Substitutions in a minibinder against a DUF47 family protein

The site on this DUF47 family protein from a Nitrospinota bacterium was a largely helical surface where methionine, leucine and tyrosine lay among arginines and glutamates. A binder had to cover the nonpolar side chains while leaving their charged neighbors access to water or a polar partner.

Target sequence: MLSDVVGRLSRFFFPEEVDFFGPMGEMLKLISSGVDLYLDACSKQSLTQEEKERLLDNLKRLEKKGDEILVRVAGGLKRTFTPPYSAMDLRRMFECLDNAVDMLDESAKLVIHSNYRSGFPAFVSEQLEIYRKGIAEAMALPELMADSRANMGKIAATLDLMNAMETAADAVYWRHKKEILAGINAAAEANRLMDYRRGMMDEMILDRMEELLDTLVDMIKTVEDLLIEHA

Starting minibinder: MLTYDEVAEKFIKIKKENEEFREALKKARKTKKKRSYTSLMLVALMASEDLTISEIKDLKEYMIGGILSDEEIQELLEKVENA

Folding the sequences together gives this model.
């Protein structure tokens, strides 16, 4: 109790320097690891029950590690009297990163628990490959943002490459959406229930994977907002 | 097209028979997020072998397609949960 009171008073009068970009890099590594695990599962024609359970367990562990990082960041924000960036925007950025990890887990669960296919639909890997490239570009951001005034040009170039991810992913999404909807309509006209159900499930999974893109785009916009505030 | 009450009856039957649907229902009621409604619909589709194509289309329109507002979806799910 006494050391707690002393710690809070010390933080009030002598704020600690807290690193927010190290944890950003940790989150990006978790997302990259999750995408790699997911893509490995997508490469298989079918998954055994043990392989399904192992994938979901591994994604859940990444989600838990993400939660631990959020707790550390929240603690750092409490201890920092004047953080280098807006606390609200930092929190939003970390929530976007954590949501990305959560969505990898959620989308895999939908496919695996639905058991409507022997493996993952081909569009899942196509979308994930695009996201992997964008996340790989984003890996440079934490170090660059630690000295944003010196690195503004490189940060802008990185964000431009990540915005190109959005354009590529939109093209993949609409091409598959068009094909899936056509298949659903054909199945309905032919009264083929199982084909109709498969198409409906494919559409729902495609849309869930597009939500992951939206989260990554929100992270990009939050980084842009942080830079405007710091400039 | 299924009526609101017929949609409720379909979900109540699934809730009584399916644990995964009950868990998805709790999550959809707690989070109130559109992706939770999508998950609930997917679980309903998995749990229900006797739905016709027409019934599946109707359920999708109610939960995802905009026939119901978010408030109306929550009212429906509350009715299902309490039945």
């Amino acid at each position: 109790m006494l050391s707690d009171v002393v710690g809070r008073l010390s933080r009030f009068f002598f704020p600690e320097e807290v690193d927010f970009f190290g944890p950003m890099g940790e989150m990006l590594k978790l997302i990259s690891s999750g995408v790699d695990l997911y893509l490995d599962a997508c490469s298989k024609q079918s998954l055994t029950q043990e392989e399904k359970e192992r994938l979901l367990d591994n994604l859940k562990r990444l989600e838990k590690k993400g939660d631990e990082i959020l707790v550390r960041v929240a603690g750092g924000l409490k201890r920092t009297f004047t953080p280098p960036y807006s606390a609200m925007d930092l929190r939003r950025m970390f929530e976007c990163l954590d949501n990305a990890v959560d969505m990898l887990d959620e989308s895999a669960k939908l496919v695996i628990h639905s058991n409507y296919r022997s493996g993952f639909p081909a569009f899942v890997s196509e979308q994930l490959e695009i996201y992997r490239k964008g996340i790989a570009e984003a890996m440079a951001l934490p170090e660059l943002m630690a000295d944003s005034r010196a690195n503004m040009g490189k940060i802008a170039a990185t964000l431009d490459l990540m915005n190109a991810m959005e354009t590529a992913a939109d093209a993949v999404y609409w091409r598959h959406k068009k094909e899936i909807l056509a298949g659903i309509n054909a199945a309905a006209e032919a009264n083929r229930l199982m084909d109709y159900r498969r198409g409906m499930m494919d559409e729902m999974i495609l849309d869930r994977m597009e939500e992951l893109l939206d989260t990554l785009v929100d992270m990009i916009k939050t980084v842009e907002d942080l830079l405007i505030e710091h400039a | 097209m299924l009526t609101y009450d017929e949609v409720a009856e379909k979900f109540i039957k699934i809730k009584k028979e399916n644990e995964e649907f009950r868990e998805a229902l709790k999550k959809a009621r707690k989070t109130k997020k559109k992706r939770s409604y999508t998950s609930l619909m997917l679980v309903a589709l998995m749990a229900s072998e006797d739905l016709t194509i027409s019934e599946i289309k109707d359920l999708k329109e109610y939960m995802i397609g905009g026939i119901l507002s978010d408030e109306e979806i929550q009212e429906l799910l509350e009715k299902v949960e309490n039945a």

All structures and outcomes here were computed, and no affinity was measured. Each mutant was made from the running best and compared with it. Residues numbered up to 83 below are the binder's, and higher numbers are the target's.

The first mutant was L45M+I53F+I56Y. L45, on binder helix 3, touched target M201 and hydrogen-bonded through its backbone to R197. On helix 4, I53 lay against A188, N191, L193 and Y196, and I56 against Y196 and M200. Once these substitutions were introduced, the predicted interaction weakened sharply. No reliable pose emerged, perhaps because the aromatic rings crowded the space the isoleucines had filled.

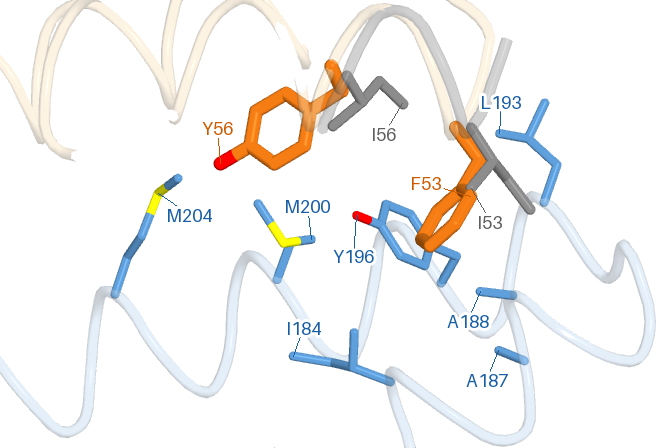
I53F and I56Y laid onto the earlier pose near target L193, Y196 and M200, with old side chains gray, new ones orange and target residues blue. Here and below, any dashes link polar atoms that lie close in one sampled model; the text follows the consensus of the predictions, so the two can differ.

R35V+L45I changed L45 along with R35, a helix 3 residue that formed a salt bridge to target E106 and met R208 through packing and a backbone hydrogen bond. Predicted binding trailed that of the running best by far. The complex was too uncertain to inspect, though valine lacks arginine's charge and reach.

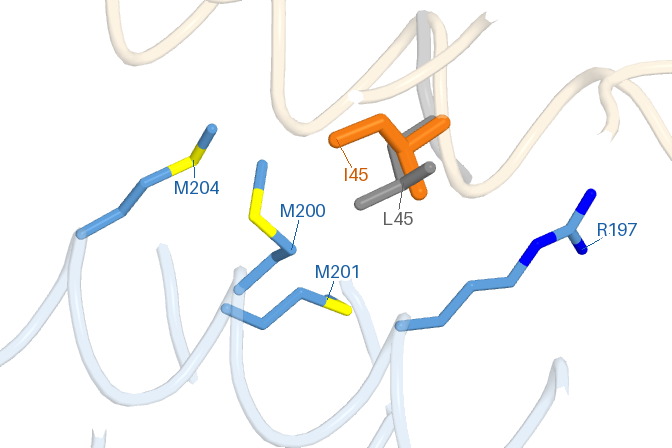
L45I near target R197, M200 and M201.

L42A+I53R replaced I53 and the helix 3 leucine that rested on target L110, M201 and M204. The binder ended up binding much worse in the prediction and had no dependable placement. Burying a charge in the mostly nonpolar patch around I53 was a plausible cost.

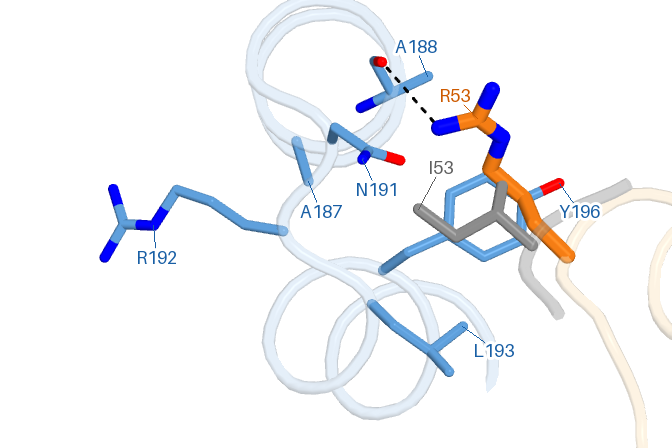
I53R near target A188, R192, L193 and Y196.

L42V+L45D altered both leucines touching target M201. The computed effect on binding was strongly negative. No credible pose remained; aspartate may have been a poor neighbor for methionine.

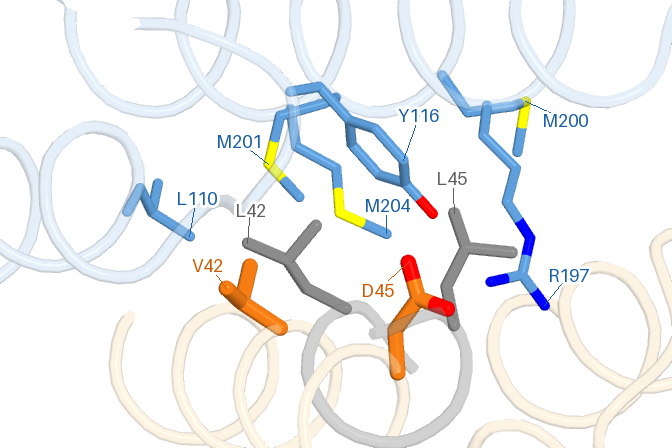
L42V and L45D near target L110, R197, M201 and M204.

L42A+M46V shortened L42 and the helix 3 methionine lying against target H113 and S114. With this pair, the predicted interaction strengthened, and the mutant became the running best. A42 kept only M201, V46 kept S114, and R35 now also packed against E106. Smaller side chains may have let the helix settle more comfortably, though neither could be credited alone. This also pointed to I53R as the likelier liability in L42A+I53R.

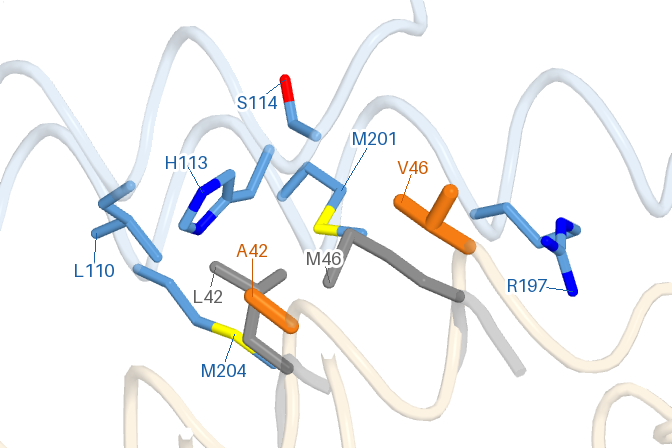
L42A and M46V near target L110, H113, S114 and M201.

S48W+I53M+I56W changed both helix 4 isoleucines and loop residue S48, whose backbone bonded to target R197. I56 by now touched R197 as well as Y196 and M200. Modelled binding fell far behind that of the running best. No trustworthy pose was found, possibly because the tryptophans were too bulky.

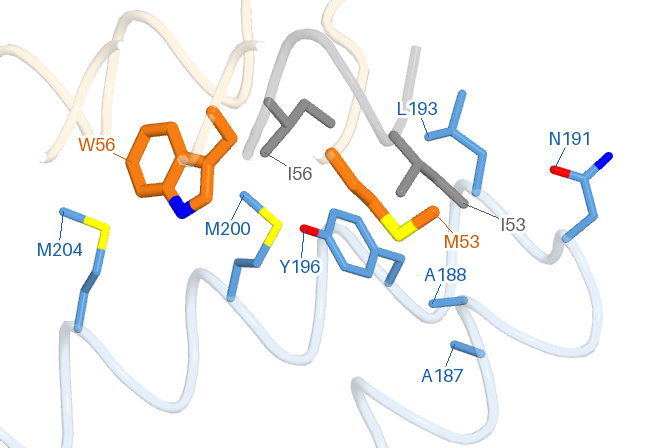
I53M and I56W near target L193, Y196 and M200.

K27Y+I53E+K60W replaced I53 and two lysines. K27, on helix 2, paired with target E106 near the like-charged K109, while K60, on helix 4, lay on M200 and paired with E203. The binder was expected to bind much worse, and its position was unresolved. Losing the salt bridges and charging a nonpolar contact could both have contributed.

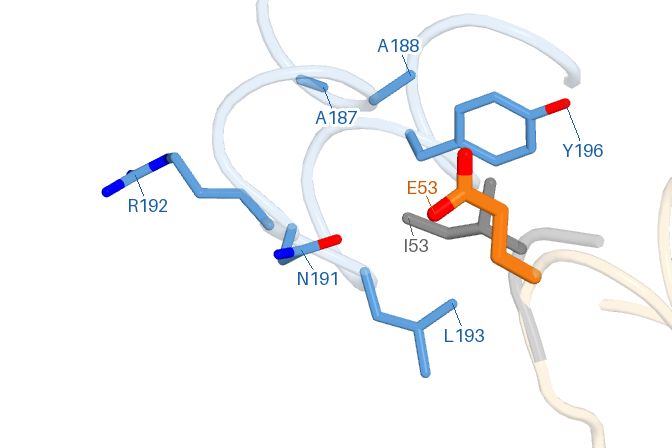
I53E near target A188, L193 and Y196.

I53E+I56R put charges in place of the isoleucines flanking target Y196. The predicted effect on binding was heavily negative. The binder adopted a different pose in which neither new residue held a steady contact, suggesting that this patch needed nonpolar cover.

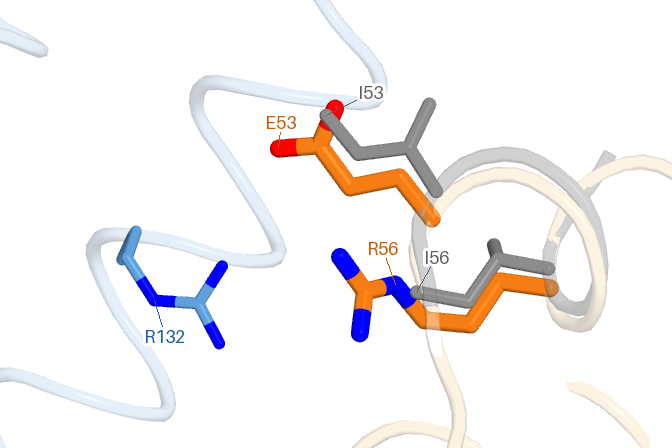
I53E and I56R with the old binder laid onto the new pose, showing target R132.

L45A+I53E+K60W changed the residues resting on target M201, the L193 patch and M200, with K60 also pairing with E203. Once they were replaced, the computed interaction weakened greatly. No pose could be trusted, and the recurring I53E was again a suspect.

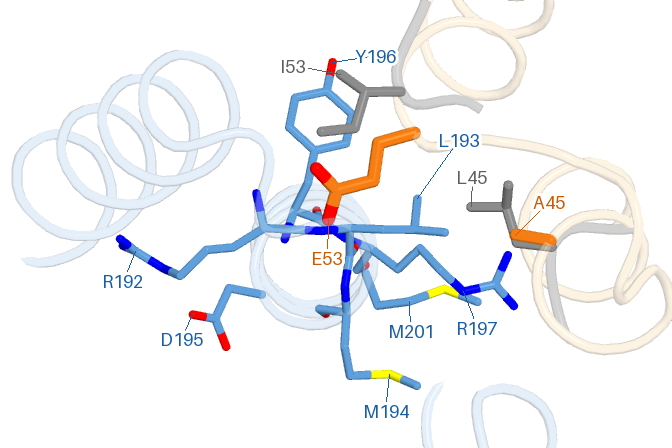
I53E and L45A laid onto the earlier pose near target L193, Y196, R197 and M201.

R35L+I53K removed the arginine touching target E106 and R208, and the isoleucine beside L193 and Y196. Predicted binding was far below that of the running best, with no convincing arrangement of the chains. Either the lost arginine or the new charge at 53 might have been responsible.

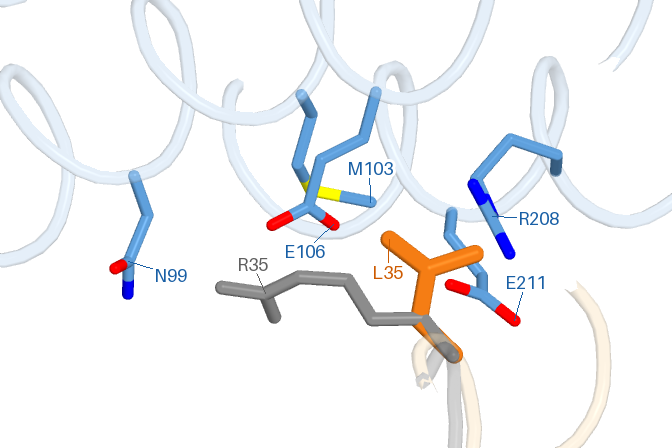
R35L laid onto the earlier pose near target M103, E106 and R208.

E20R+M41L changed a helix 2 glutamate with no steady target contact and a helix 3 methionine resting on target M204. The binder ended up with better predicted binding, and both substitutions were carried forward. R20 reached H113, L41 retained M204, and K57 gained contact with Y196, although R35 stopped packing against E106. Arginine's reach may have widened the interface, while the less flexible leucine may have covered M204 more economically. Their contributions were not separated.

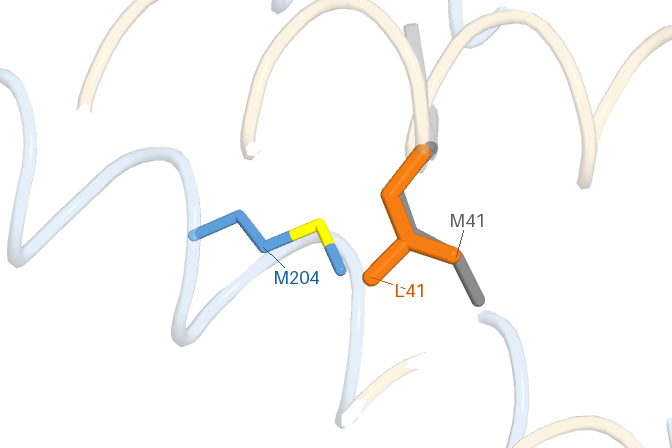
M41L beside target M204.

R35K+A42E+L45F altered the helix 3 contacts with target E106 and R208 (R35), M201 (A42) and R197 (the L45 backbone). The modelled effect on binding was severely negative, and the pose was indeterminate. Lysine preserved the charge at 35, but glutamate and phenylalanine may have fitted poorly near M201.

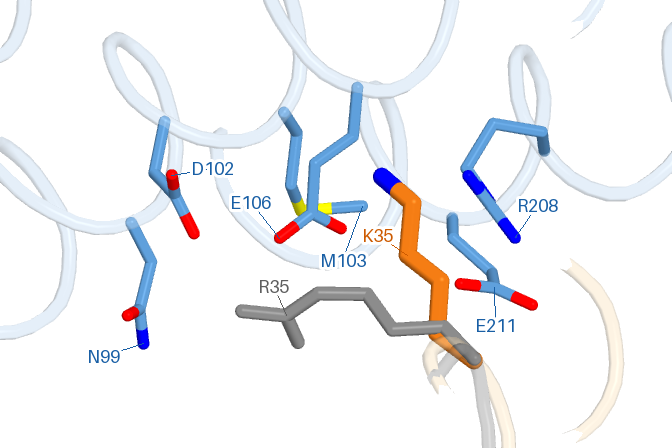
R35K laid onto the earlier pose near target E106, R208 and E211.

T38Y+L41H+A42Y placed rings on helix 3, where T38 and L41 touched target M204 and A42 touched M201. With these introduced, the predicted interaction weakened. The pose shifted: Y38 lay against E106, K109, L110 and H113, both tyrosines hydrogen-bonded to H113, and H41 met L110 and M204. Other contacts appeared, including a K33 salt bridge to D102, but R20 left H113, and K27 and R35 lost their salt bridges to E106. The rings seemed to gain contacts by pushing the binder out of a better seat.

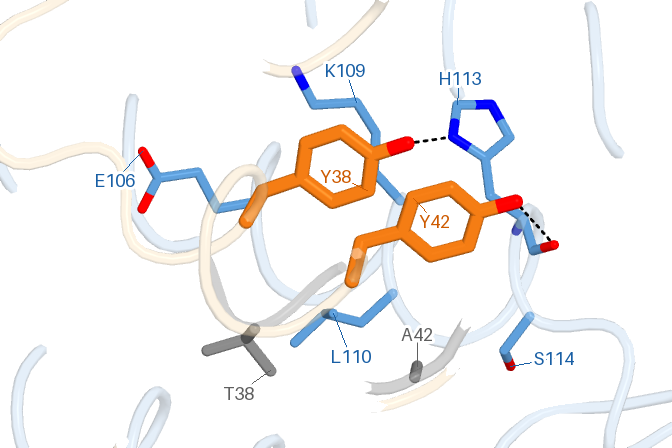
T38Y and A42Y near target E106, L110 and H113, with the old binder laid onto the new pose.

S36D+L45I+S48D changed S36, a helix 3 residue without steady target contact, and the residues at 45 and 48 whose backbones bonded to target R197. Predicted binding surpassed that of the running best, which this mutant replaced. I45 and D48 kept those bonds, I45 packed against M201, and the backbones of E49 and L51 joined in around R197. D36 made no steady contact, and R35 lost its salt bridge to E106. A more acidic loop may have suited R197, although no substitution was isolated. L45I was evidently acceptable here, making R35V the likelier problem in their earlier pairing.

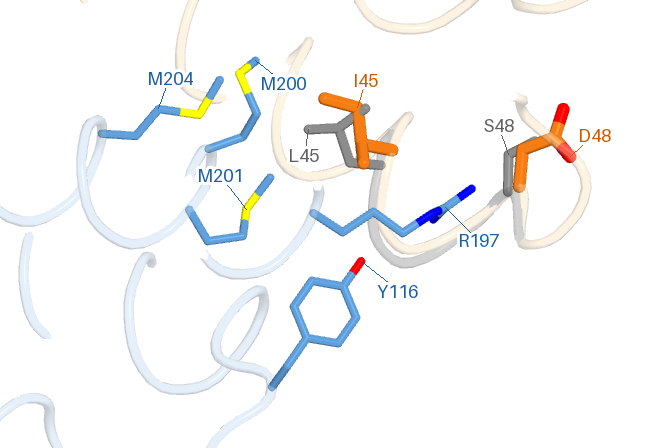
L45I and S48D near target Y116, R197 and M201.

R20Y+I45L+V46N replaced the arginine on target H113, the isoleucine at R197 and M201, and the valine now touching S114 and Y116. The binder was predicted to bind worse. Y20 still met H113, but L45 lost M201, N46 lost Y116, and R35 lost a contact with M103. The β-branched isoleucine and valine may have fitted this face better.

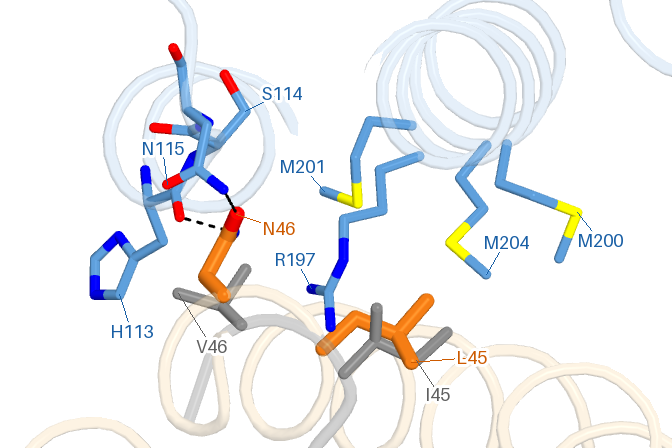
V46N and I45L near target S114, R197 and M201.

L2M+A24E changed a residue near the binder's N terminus and one on helix 2, neither in steady contact with the target. The computed effect on binding was about neutral, and the pair was not kept. The new side chains also stayed clear of the target, which probably explained the result.

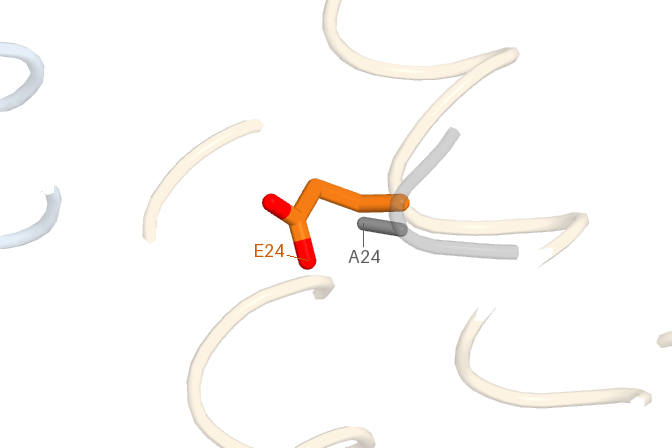
A24E, with no target residue close enough to draw.

E19K+E78K reversed charges on helices 2 and 5, at positions lacking steady target contacts. The predicted interaction persisted essentially unaltered, and the running best stayed. Neither lysine engaged the target, so these charges appeared to matter little.

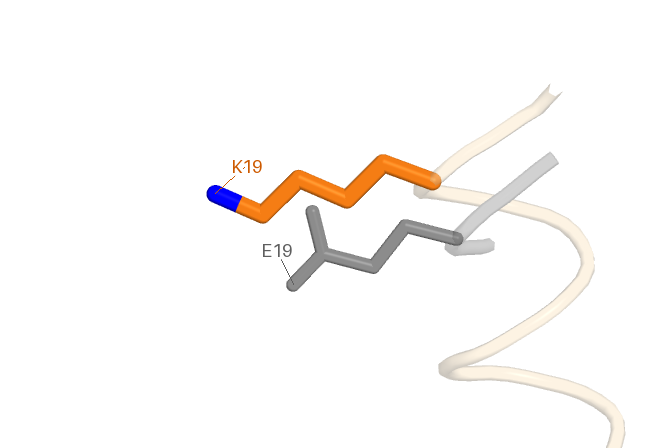
E19K, with no target residue near enough to show.

The best design overall carried E20R+S36D+M41L+L42A+L45I+M46V+S48D. It had a confidently modelled interface and was predicted to bind far better than the start.

Final minibinder: MLTYDEVAEKFIKIKKENERFREALKKARKTKKKRDYTSLLAVAIVADEDLTISEIKDLKEYMIGGILSDEEIQELLEKVENA

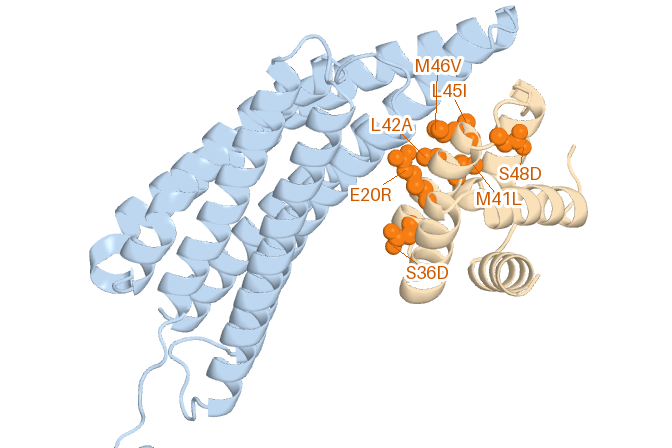
The final complex, with the target pale blue, the binder pale orange and side chains differing from the start as orange spheres.

The predictions favored compact, mostly nonpolar side chains along binder helix 3: T38 and L41 on target M204, A42 and I45 on M201, and V46 by S114 and Y116. They favored a loop offering the backbones of D48, E49 and L51 to target R197. On helix 4 they favored keeping I53 and I56 around target Y196. Every mutant that changed I53 fared far worse, though it was never changed alone.

Long basic side chains suited the margins: R20 at target H113, K27 at E106, K57 at Y196, K60 at M200 and E203, and R35 at M103 and R208. Mutants replacing R35 all fared far worse, again with other changes present, yet its salt bridge proved dispensable, so its packing may have mattered more. The predictions argued against charges at 42, 45, 53 or 56 and against aromatic bulk in the central contacts, and they showed little return from changing only positions that did not touch the target.